# Side chain by side chain: a nanobody against an ArnR1-like protein

The target is an ArnR1-like winged helix-turn-helix domain-containing protein from Methanosarcinaceae.

Target sequence: MMEEIDEIDLFLDSQVKTEKELMQEKCEKTYNAASSQTRRNIMRTVCFLGKRKVELLKETGLDEAALKFHTEILISADFLFQDEKGVYRLTELGLKVLPKL

Starting nanobody, numbered sequentially along the chain: QVQLQESGGGLVQAGGSLRLSCAASGRTWSIKRYGWYRQAPGKEREFVATINSNGFTSYADSVKGRFTISRDNAKNTVYLQMNSLKPEDTAVYYCAAADSSNLFGAKNPSNYDYWGQGTQVTVSS

In silico complex, binder last:
Amino acid sequence: MMEEIDEIDLFLDSQVKTEKELMQEKCEKTYNAASSQTRRNIMRTVCFLGKRKVELLKETGLDEAALKFHTEILISADFLFQDEKGVYRLTELGLKVLPKL
Amino acid sequence: QVQLQESGGGLVQAGGSLRLSCAASGRTWSIKRYGWYRQAPGKEREFVATINSNGFTSYADSVKGRFTISRDNAKNTVYLQMNSLKPEDTAVYYCAAADSSNLFGAKNPSNYDYWGQGTQVTVSS
Repeated sequence: MMEEIDEIDLFLDSQVKTEKELMQEKCEKTYNAASSQTRRNIMRTVCFLGKRKVELLKETGLDEAALKFHTEILISADFLFQDEKGVYRLTELGLKVLPKL
Repeated sequence: QVQLQESGGGLVQAGGSLRLSCAASGRTWSIKRYGWYRQAPGKEREFVATINSNGFTSYADSVKGRFTISRDNAKNTVYLQMNSLKPEDTAVYYCAAADSSNLFGAKNPSNYDYWGQGTQVTVSS
């Protein structure tokens, strides 16, 4: 039912991000998350085993505010997640990307 | 712009089984976690089950061993298999989705970005 799209509807649709624009934003977010040496070090520290917050603080040397800042970026980029007990783990994407960083 | 549509609700006798489906459409590539919630009349919305893109799951204690969440990525669909149903399971069941794989805090409904309209499940004695 494409026959009834009027100029106002087309204009309003142009204000909504296209799927291509959203994919470009996802790629940029992914690249930016991996661009930080600190975030790459967090990923290497977590690796396959999963890490509790206290372990990450100790092993990375970051304070709580810095760890929170960086892990939130990694989670937003879908490189990292916390399981139901709060343990940090790499996603499948994080595990695939890590060797290439 | 993700749309979720539940189906499979209905009336079932106690002890019976029912499978709910939730079909996602729109920007489905952004979805990293699905959840099921339920709400009985006069009660708060209650967490039932969640599954993330890495296959990790969590269940409410009240449904463990009876309900199973699963997903079919090819169909962008999540399922809730409900066995050994009890009258207490009577509720409107809602599908939810989030852009984060994070399970910590996933029992909090504010951590879901998209919601379906719900499907009624009624378990009669």

Every structure and binding effect here is computed, and none has been measured.

## 1. K32D

The first mutant, K32D in the nanobody's CDR1, is expected to reduce affinity. K32 rests against the target's D78, so aspartate would put a negative charge beside another negative charge. Repulsion is the likely problem, although the mutant cannot be placed reliably on the target. The starting design remains the baseline, the best design so far.

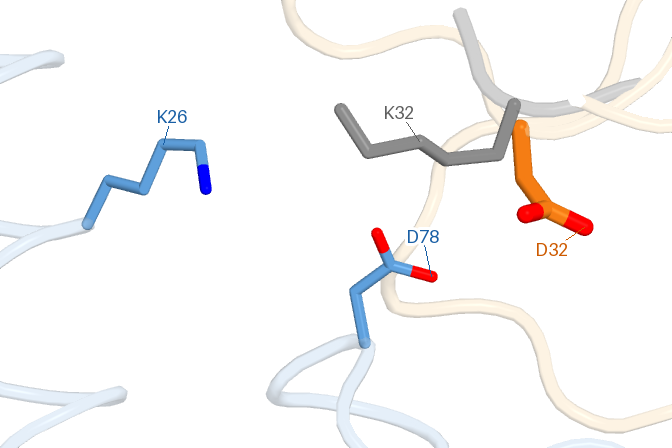
K32D overlaid on the earlier design's pose, with the old side chain gray, the new one orange and target residues K26 and D78 blue. Only one of the repeated predictions is pictured each time, with dashes for its possible hydrogen bonds; the text goes by what most predictions agree on, which may be fewer bonds.

## 2. R27W

R27W, also in CDR1, is predicted to boost binding. Arginine packs only against L22, on a target helix, whereas tryptophan covers the target's T18 and E19 as well. A broad, rigid ring probably buries more of this surface than a flexible, charged chain can. This mutant becomes the baseline.

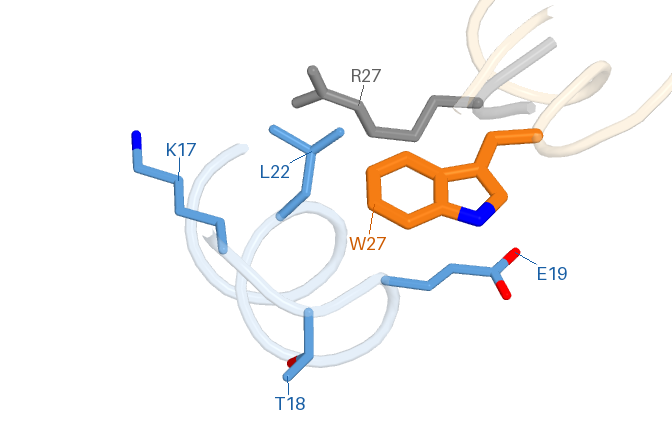
R27W beside target residues K17, T18, E19 and L22.

## 3. T57I

In CDR2, T57I is expected to leave affinity about the same. Threonine and isoleucine both merely graze the target's E84. The neighboring nanobody residue S58 loses its hydrogen bond to E84 at no evident cost, which suggests that this bond contributes little. The baseline keeps T57.

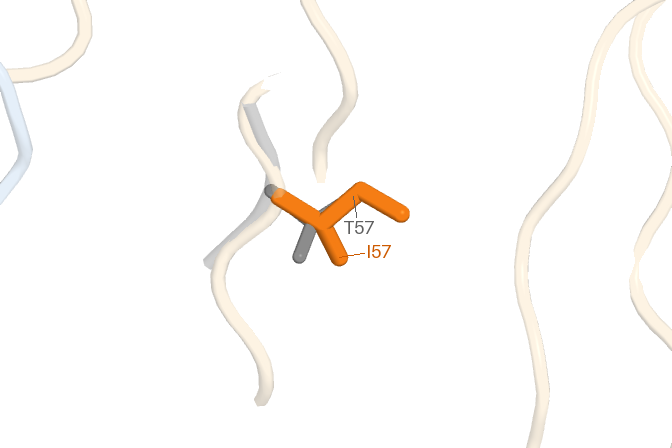
T57I, with no target residue near enough to be drawn.

## 4. F56Y and F104V

Together, F56Y in CDR2 and F104V in CDR3 are predicted to boost binding greatly. Tyrosine 56 preserves phenylalanine's packing against F81 and R89, on the target's strands, and adds a hydrogen bond to R89.

Position 104 gives up contacts. Phenylalanine lies against the target's Q82, K85 and G86 and shares a backbone hydrogen bond with Q82, while valine retains only the packing on Q82. This mutant alone cannot tell us which substitution is responsible for the gain. Both enter the baseline.

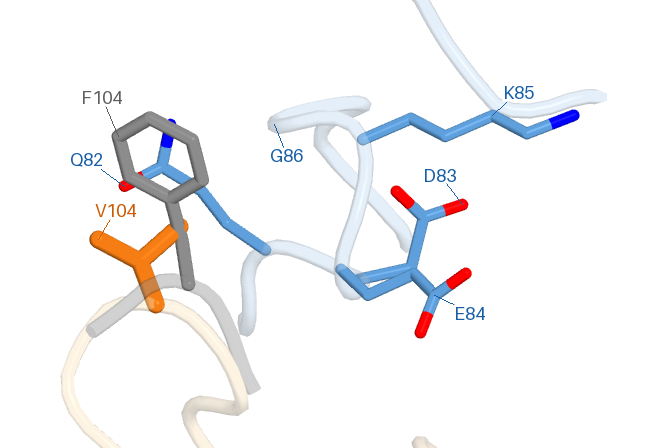
F104V alongside target residues Q82 through G86.

## 5. Y56F

Reversing one of those substitutions with Y56F leaves predicted binding essentially unchanged. The hydrogen bond to the target's R89 disappears, but the ring still sits against F81 and R89, so the hydroxyl seems dispensable.

Because this mutant isolates F104V, it points to valine as the main source of the previous gain. The contacts do not explain why the smaller residue does better. The baseline retains Y56 and V104.

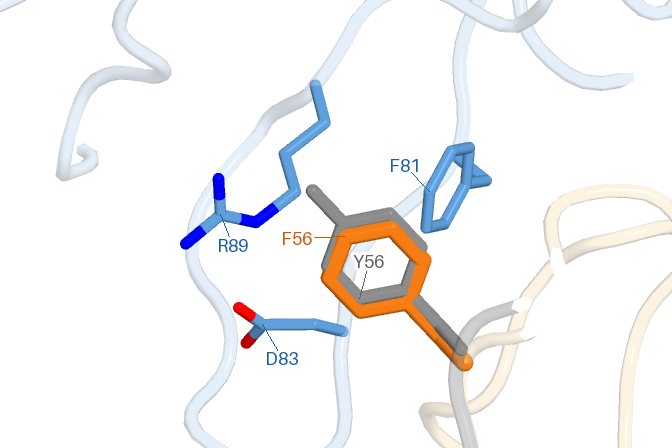
Y56F with target residues F81, D83 and R89.

## 6. S53A

No real change in affinity is expected from S53A in CDR2. Serine only brushes the target's E92, and alanine does likewise. With so little contact, the hydroxyl apparently has no important job at the interface. S53 stays.

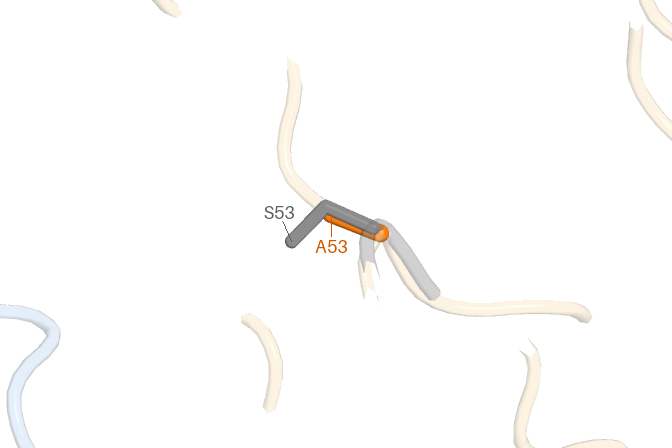
S53A, where no target residue lies close enough to appear.

## 7. W27S and D99W

Pairing W27S in CDR1 with D99W in CDR3 is predicted to diminish binding. Where tryptophan 27 covers the target's T18, E19 and L22, serine scarcely reaches E19 and L22. Meanwhile, nanobody D99 forms a salt bridge with the target's K26, and the tryptophan replacing it finds no stable contact.

Either loss could matter, and their shares cannot be separated. Tryptophan's size evidently does not guarantee that it will meet the target. Neither substitution is kept.

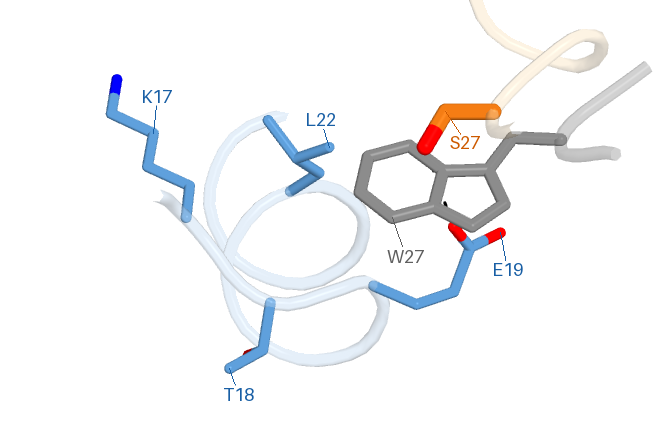
W27S near target residues K17, T18, E19 and L22.

## 8. L103G

The CDR3 substitution L103G is expected to reduce affinity sharply. Glycine preserves the backbone hydrogen bond with the target's Q82, but leucine's packing against D83 is gone. The side chain therefore appears to matter in its own right. Glycine also makes a backbone more flexible, which may raise the cost of holding this loop against the target strand. The baseline keeps leucine.

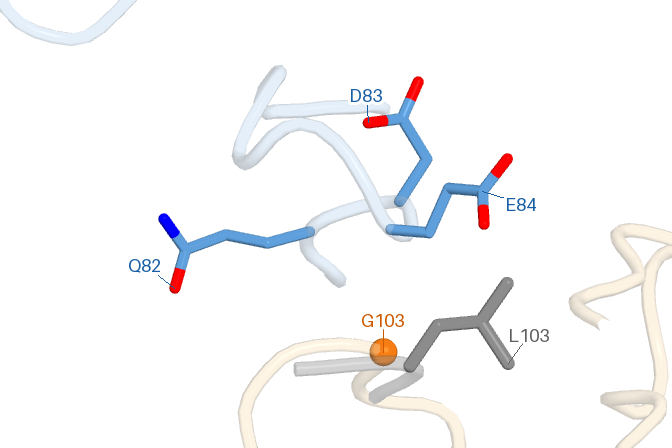
L103G next to target residues Q82, D83 and E84.

## 9. W29L

Back in CDR1, W29L is predicted to diminish binding. Tryptophan spreads across E19, L22, M23 and K26 on the target helix and forms a hydrogen bond to E19. Leucine makes only glancing contact with M23.

The neighbors shift too: nanobody W27 trades the target's T18 for M23, and nanobody K32 ends up near the target's similarly charged K26. Leucine is hydrophobic, but probably too small to span this helix face. W29 is retained.

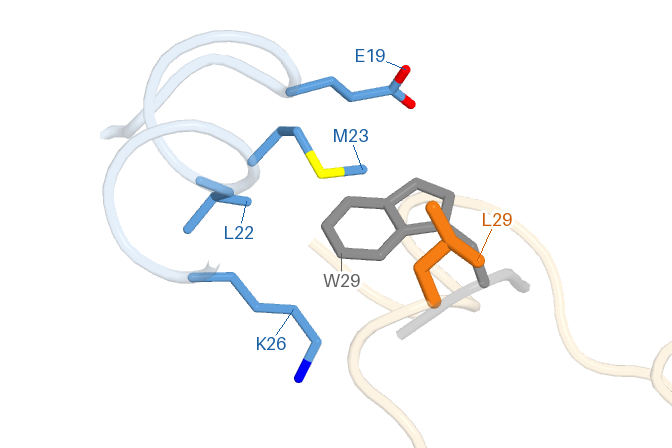
W29L facing target residues E19, L22, M23 and K26.

## 10. N102H

N102H in CDR3 is expected to reduce affinity substantially. Asparagine touches the target's I75 and hydrogen-bonds to the backbone of Q82. Histidine does both and also packs against Q82.

Elsewhere, nanobody K32 loses the salt bridge it makes with the target's D78 in the baseline, while nanobody N54 gains a hydrogen bond to the backbone of target L90, and the S101 backbone gains one to D78. The contacts offer no clear reason for so large a drop, though the scattered changes could mean that the ring nudges the nanobody out of position. The mutant is set aside.

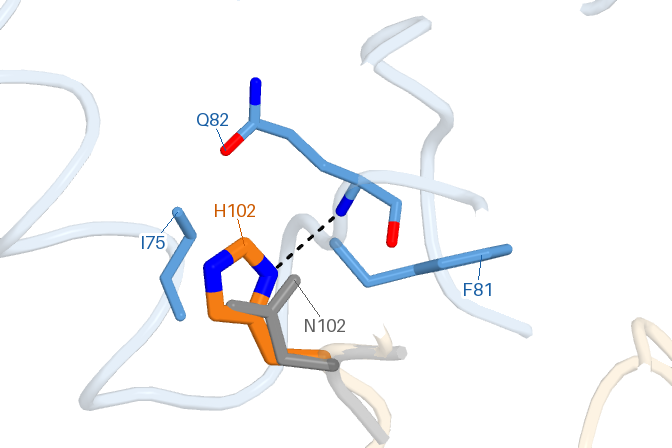
N102H among target residues I75, F81 and Q82.

## 11. W29F

With W29F, a smaller aromatic residue in CDR1 is predicted to diminish binding. Phenylalanine holds on to the target's M23 but loses the packing on E19, L22 and K26, and it has no ring NH to donate a hydrogen bond to E19. Nanobody W27 again loses contact with the target's T18.

Taken with W29L, this suggests that neither hydrophobicity nor aromaticity is enough, and that the site favors tryptophan's combination of breadth and hydrogen bonding. The baseline is unchanged.

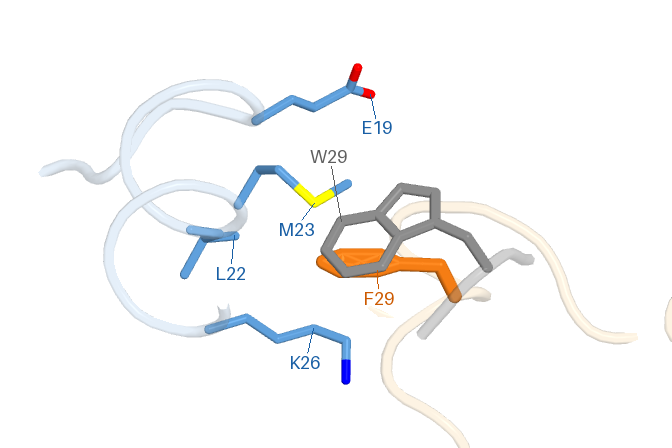
W29F with target residues E19, L22, M23 and K26.

## 12. S30I

One position further along CDR1, S30I is expected to enhance affinity. Serine has no lasting contact with the target, while isoleucine lightly touches its L22 and K26. It may extend the nonpolar patch formed by nanobody W27 and W29, though such faint contact is only a partial explanation.

The gain comes despite the loss of the salt bridge between nanobody K32 and target D78, so that bridge appears not to be essential. I30 joins the baseline.

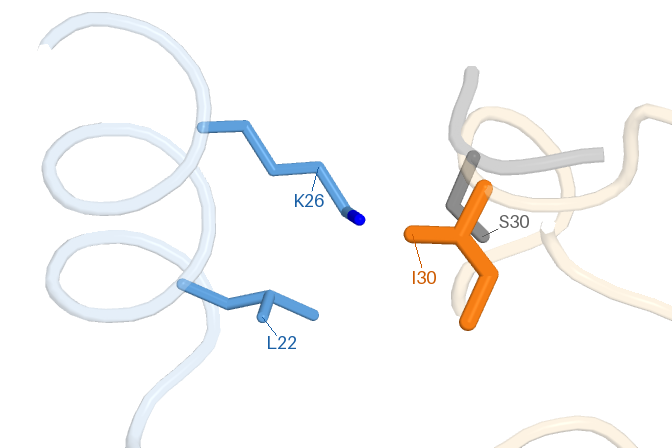
S30I beside target residues L22 and K26.

## 13. Y56P

Y56P in CDR2 is predicted to diminish binding severely. In the baseline, tyrosine lies against the target's F81, D83 and R89. The proline mutant has no dependable bound structure, so its contacts are unknown. Proline removes the aromatic ring, restricts the backbone and lacks an amide hydrogen, so it could cost both packing and loop shape. Y56 stays.

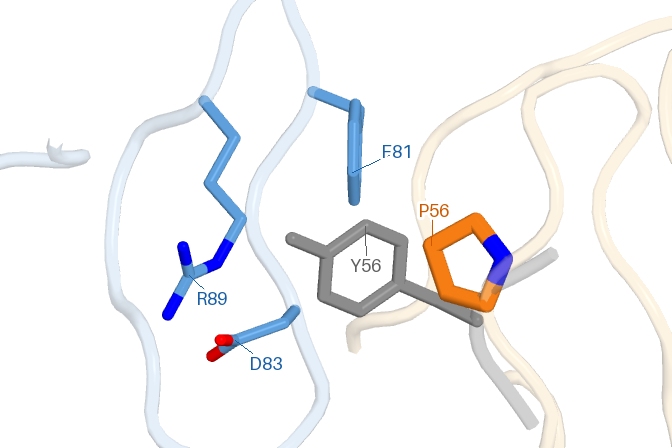
Y56P shown with target residues F81, D83 and R89.

## 14. N102Y

Placing tyrosine in CDR3 through N102Y is expected to reduce affinity greatly. Asparagine here packs against the target's I75 and Q82 and hydrogen-bonds to the Q82 backbone. Tyrosine keeps that packing, adds F81 and still forms a hydrogen bond with Q82.

As with histidine, new hydrogen bonds link nanobody N54 to the target's L90 backbone and the nanobody's S101 backbone to target D78. Both rings thus add contacts while faring much worse, plausibly because the site accepts extra bulk only by disturbing the surrounding fit. Asparagine is kept.

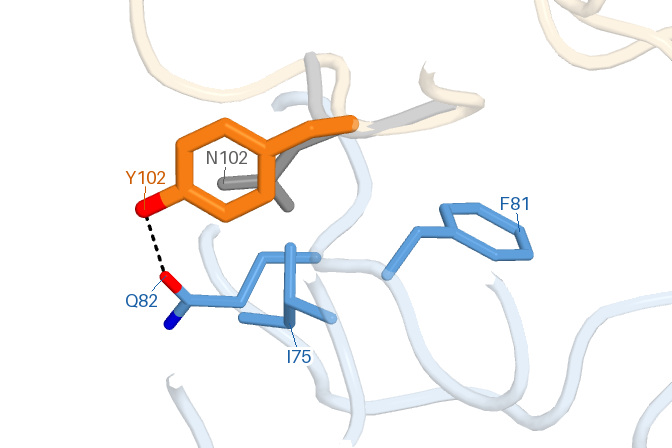
N102Y near target residues I75, F81 and Q82.

## 15. Y56S

The CDR2 substitution Y56S is predicted to diminish binding. Serine just reaches the target's F81, giving up tyrosine's packing across F81, D83 and R89. Since phenylalanine serves about as well as tyrosine, the ring seems to matter more than a hydroxyl. Proline's heavier penalty would fit a backbone cost on top of the missing ring. The baseline keeps tyrosine.

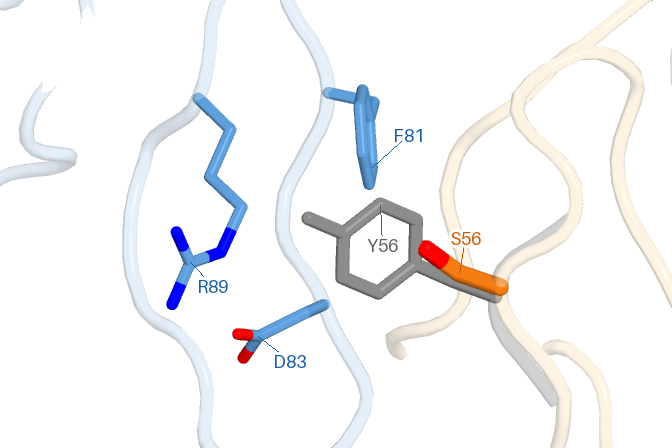
Y56S opposite target residues F81, D83 and R89.

## 16. N54Y

Also in CDR2, N54Y is expected to reduce affinity. Asparagine sits against the target's F81 and T91, and tyrosine adds packing on E92 and a hydrogen bond to its backbone. Farther away, nanobody S58 loses both its packing and its hydrogen bond with the target's E84, which now touches nanobody L103.

The larger residue may displace CDR2, but the cause is uncertain, especially as T57I loses the same hydrogen bond without penalty. N54 remains.

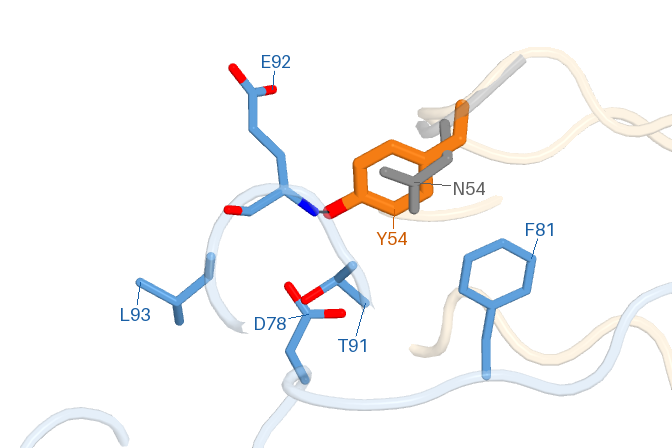
N54Y with target residues D78, F81, T91, E92 and L93.

## 17. L103I

Predicted binding holds roughly steady with L103I in CDR3. Like leucine, isoleucine packs against the target's D83 and shares a backbone hydrogen bond with Q82. It also reaches E84, and nanobody V104 gains a backbone hydrogen bond with Q82, without evident benefit. Set against glycine, this suggests that either branched hydrophobic side chain can fill the role. The baseline keeps L103.

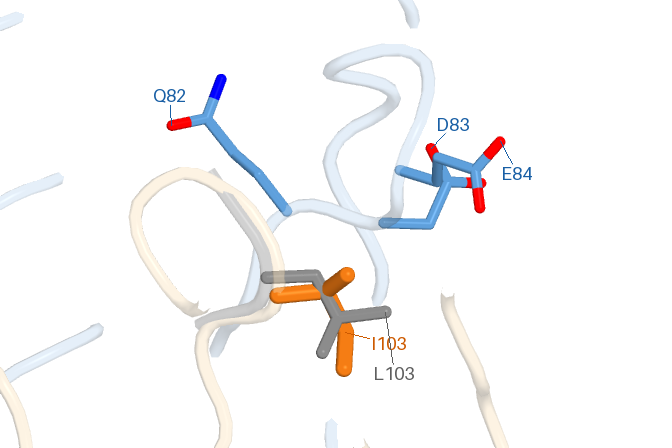
L103I alongside target residues Q82, D83 and E84.

## The resulting design

The best design overall carries R27W, S30I, F56Y and F104V, a combination expected to enhance affinity greatly over the starting nanobody.

Final sequence: QVQLQESGGGLVQAGGSLRLSCAASGWTWIIKRYGWYRQAPGKEREFVATINSNGYTSYADSVKGRFTISRDNAKNTVYLQMNSLKPEDTAVYYCAAADSSNLVGAKNPSNYDYWGQGTQVTVSS

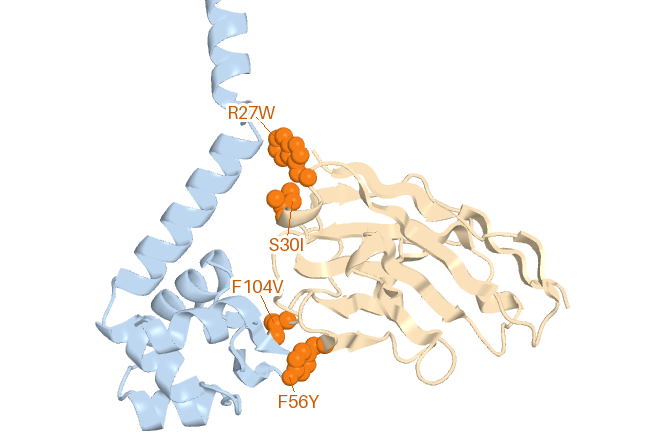
The whole final complex, with the target pale blue, the nanobody pale orange and the side chains that differ from the start as orange spheres.

## What this target wants from a binder

On the target's helix face, formed by E19, L22, M23 and K26, the predictions favor broad, largely nonpolar side chains from CDR1: tryptophans at 27 and 29, with isoleucine at 30 beside them. Neither leucine nor phenylalanine makes up for W29.

Along the target's strands, around F81, Q82, D83 and R89, they favor an aromatic ring at nanobody position 56, leucine or isoleucine at 103, and valine over phenylalanine at 104. Compact asparagines at 54 and 102 do better than the rings tried there, even though those rings touch more of the target. The modest changes tried at the peripheral positions 53 and 57 make little difference.

The predictions also favor lysine over aspartate at nanobody position 32, opposite the target's D78. Nanobody D99 complements the target's K26, though its contribution is not tested alone. The choices most worth avoiding, by predicted binding, are proline at 56, histidine or tyrosine at 102, and glycine at 103.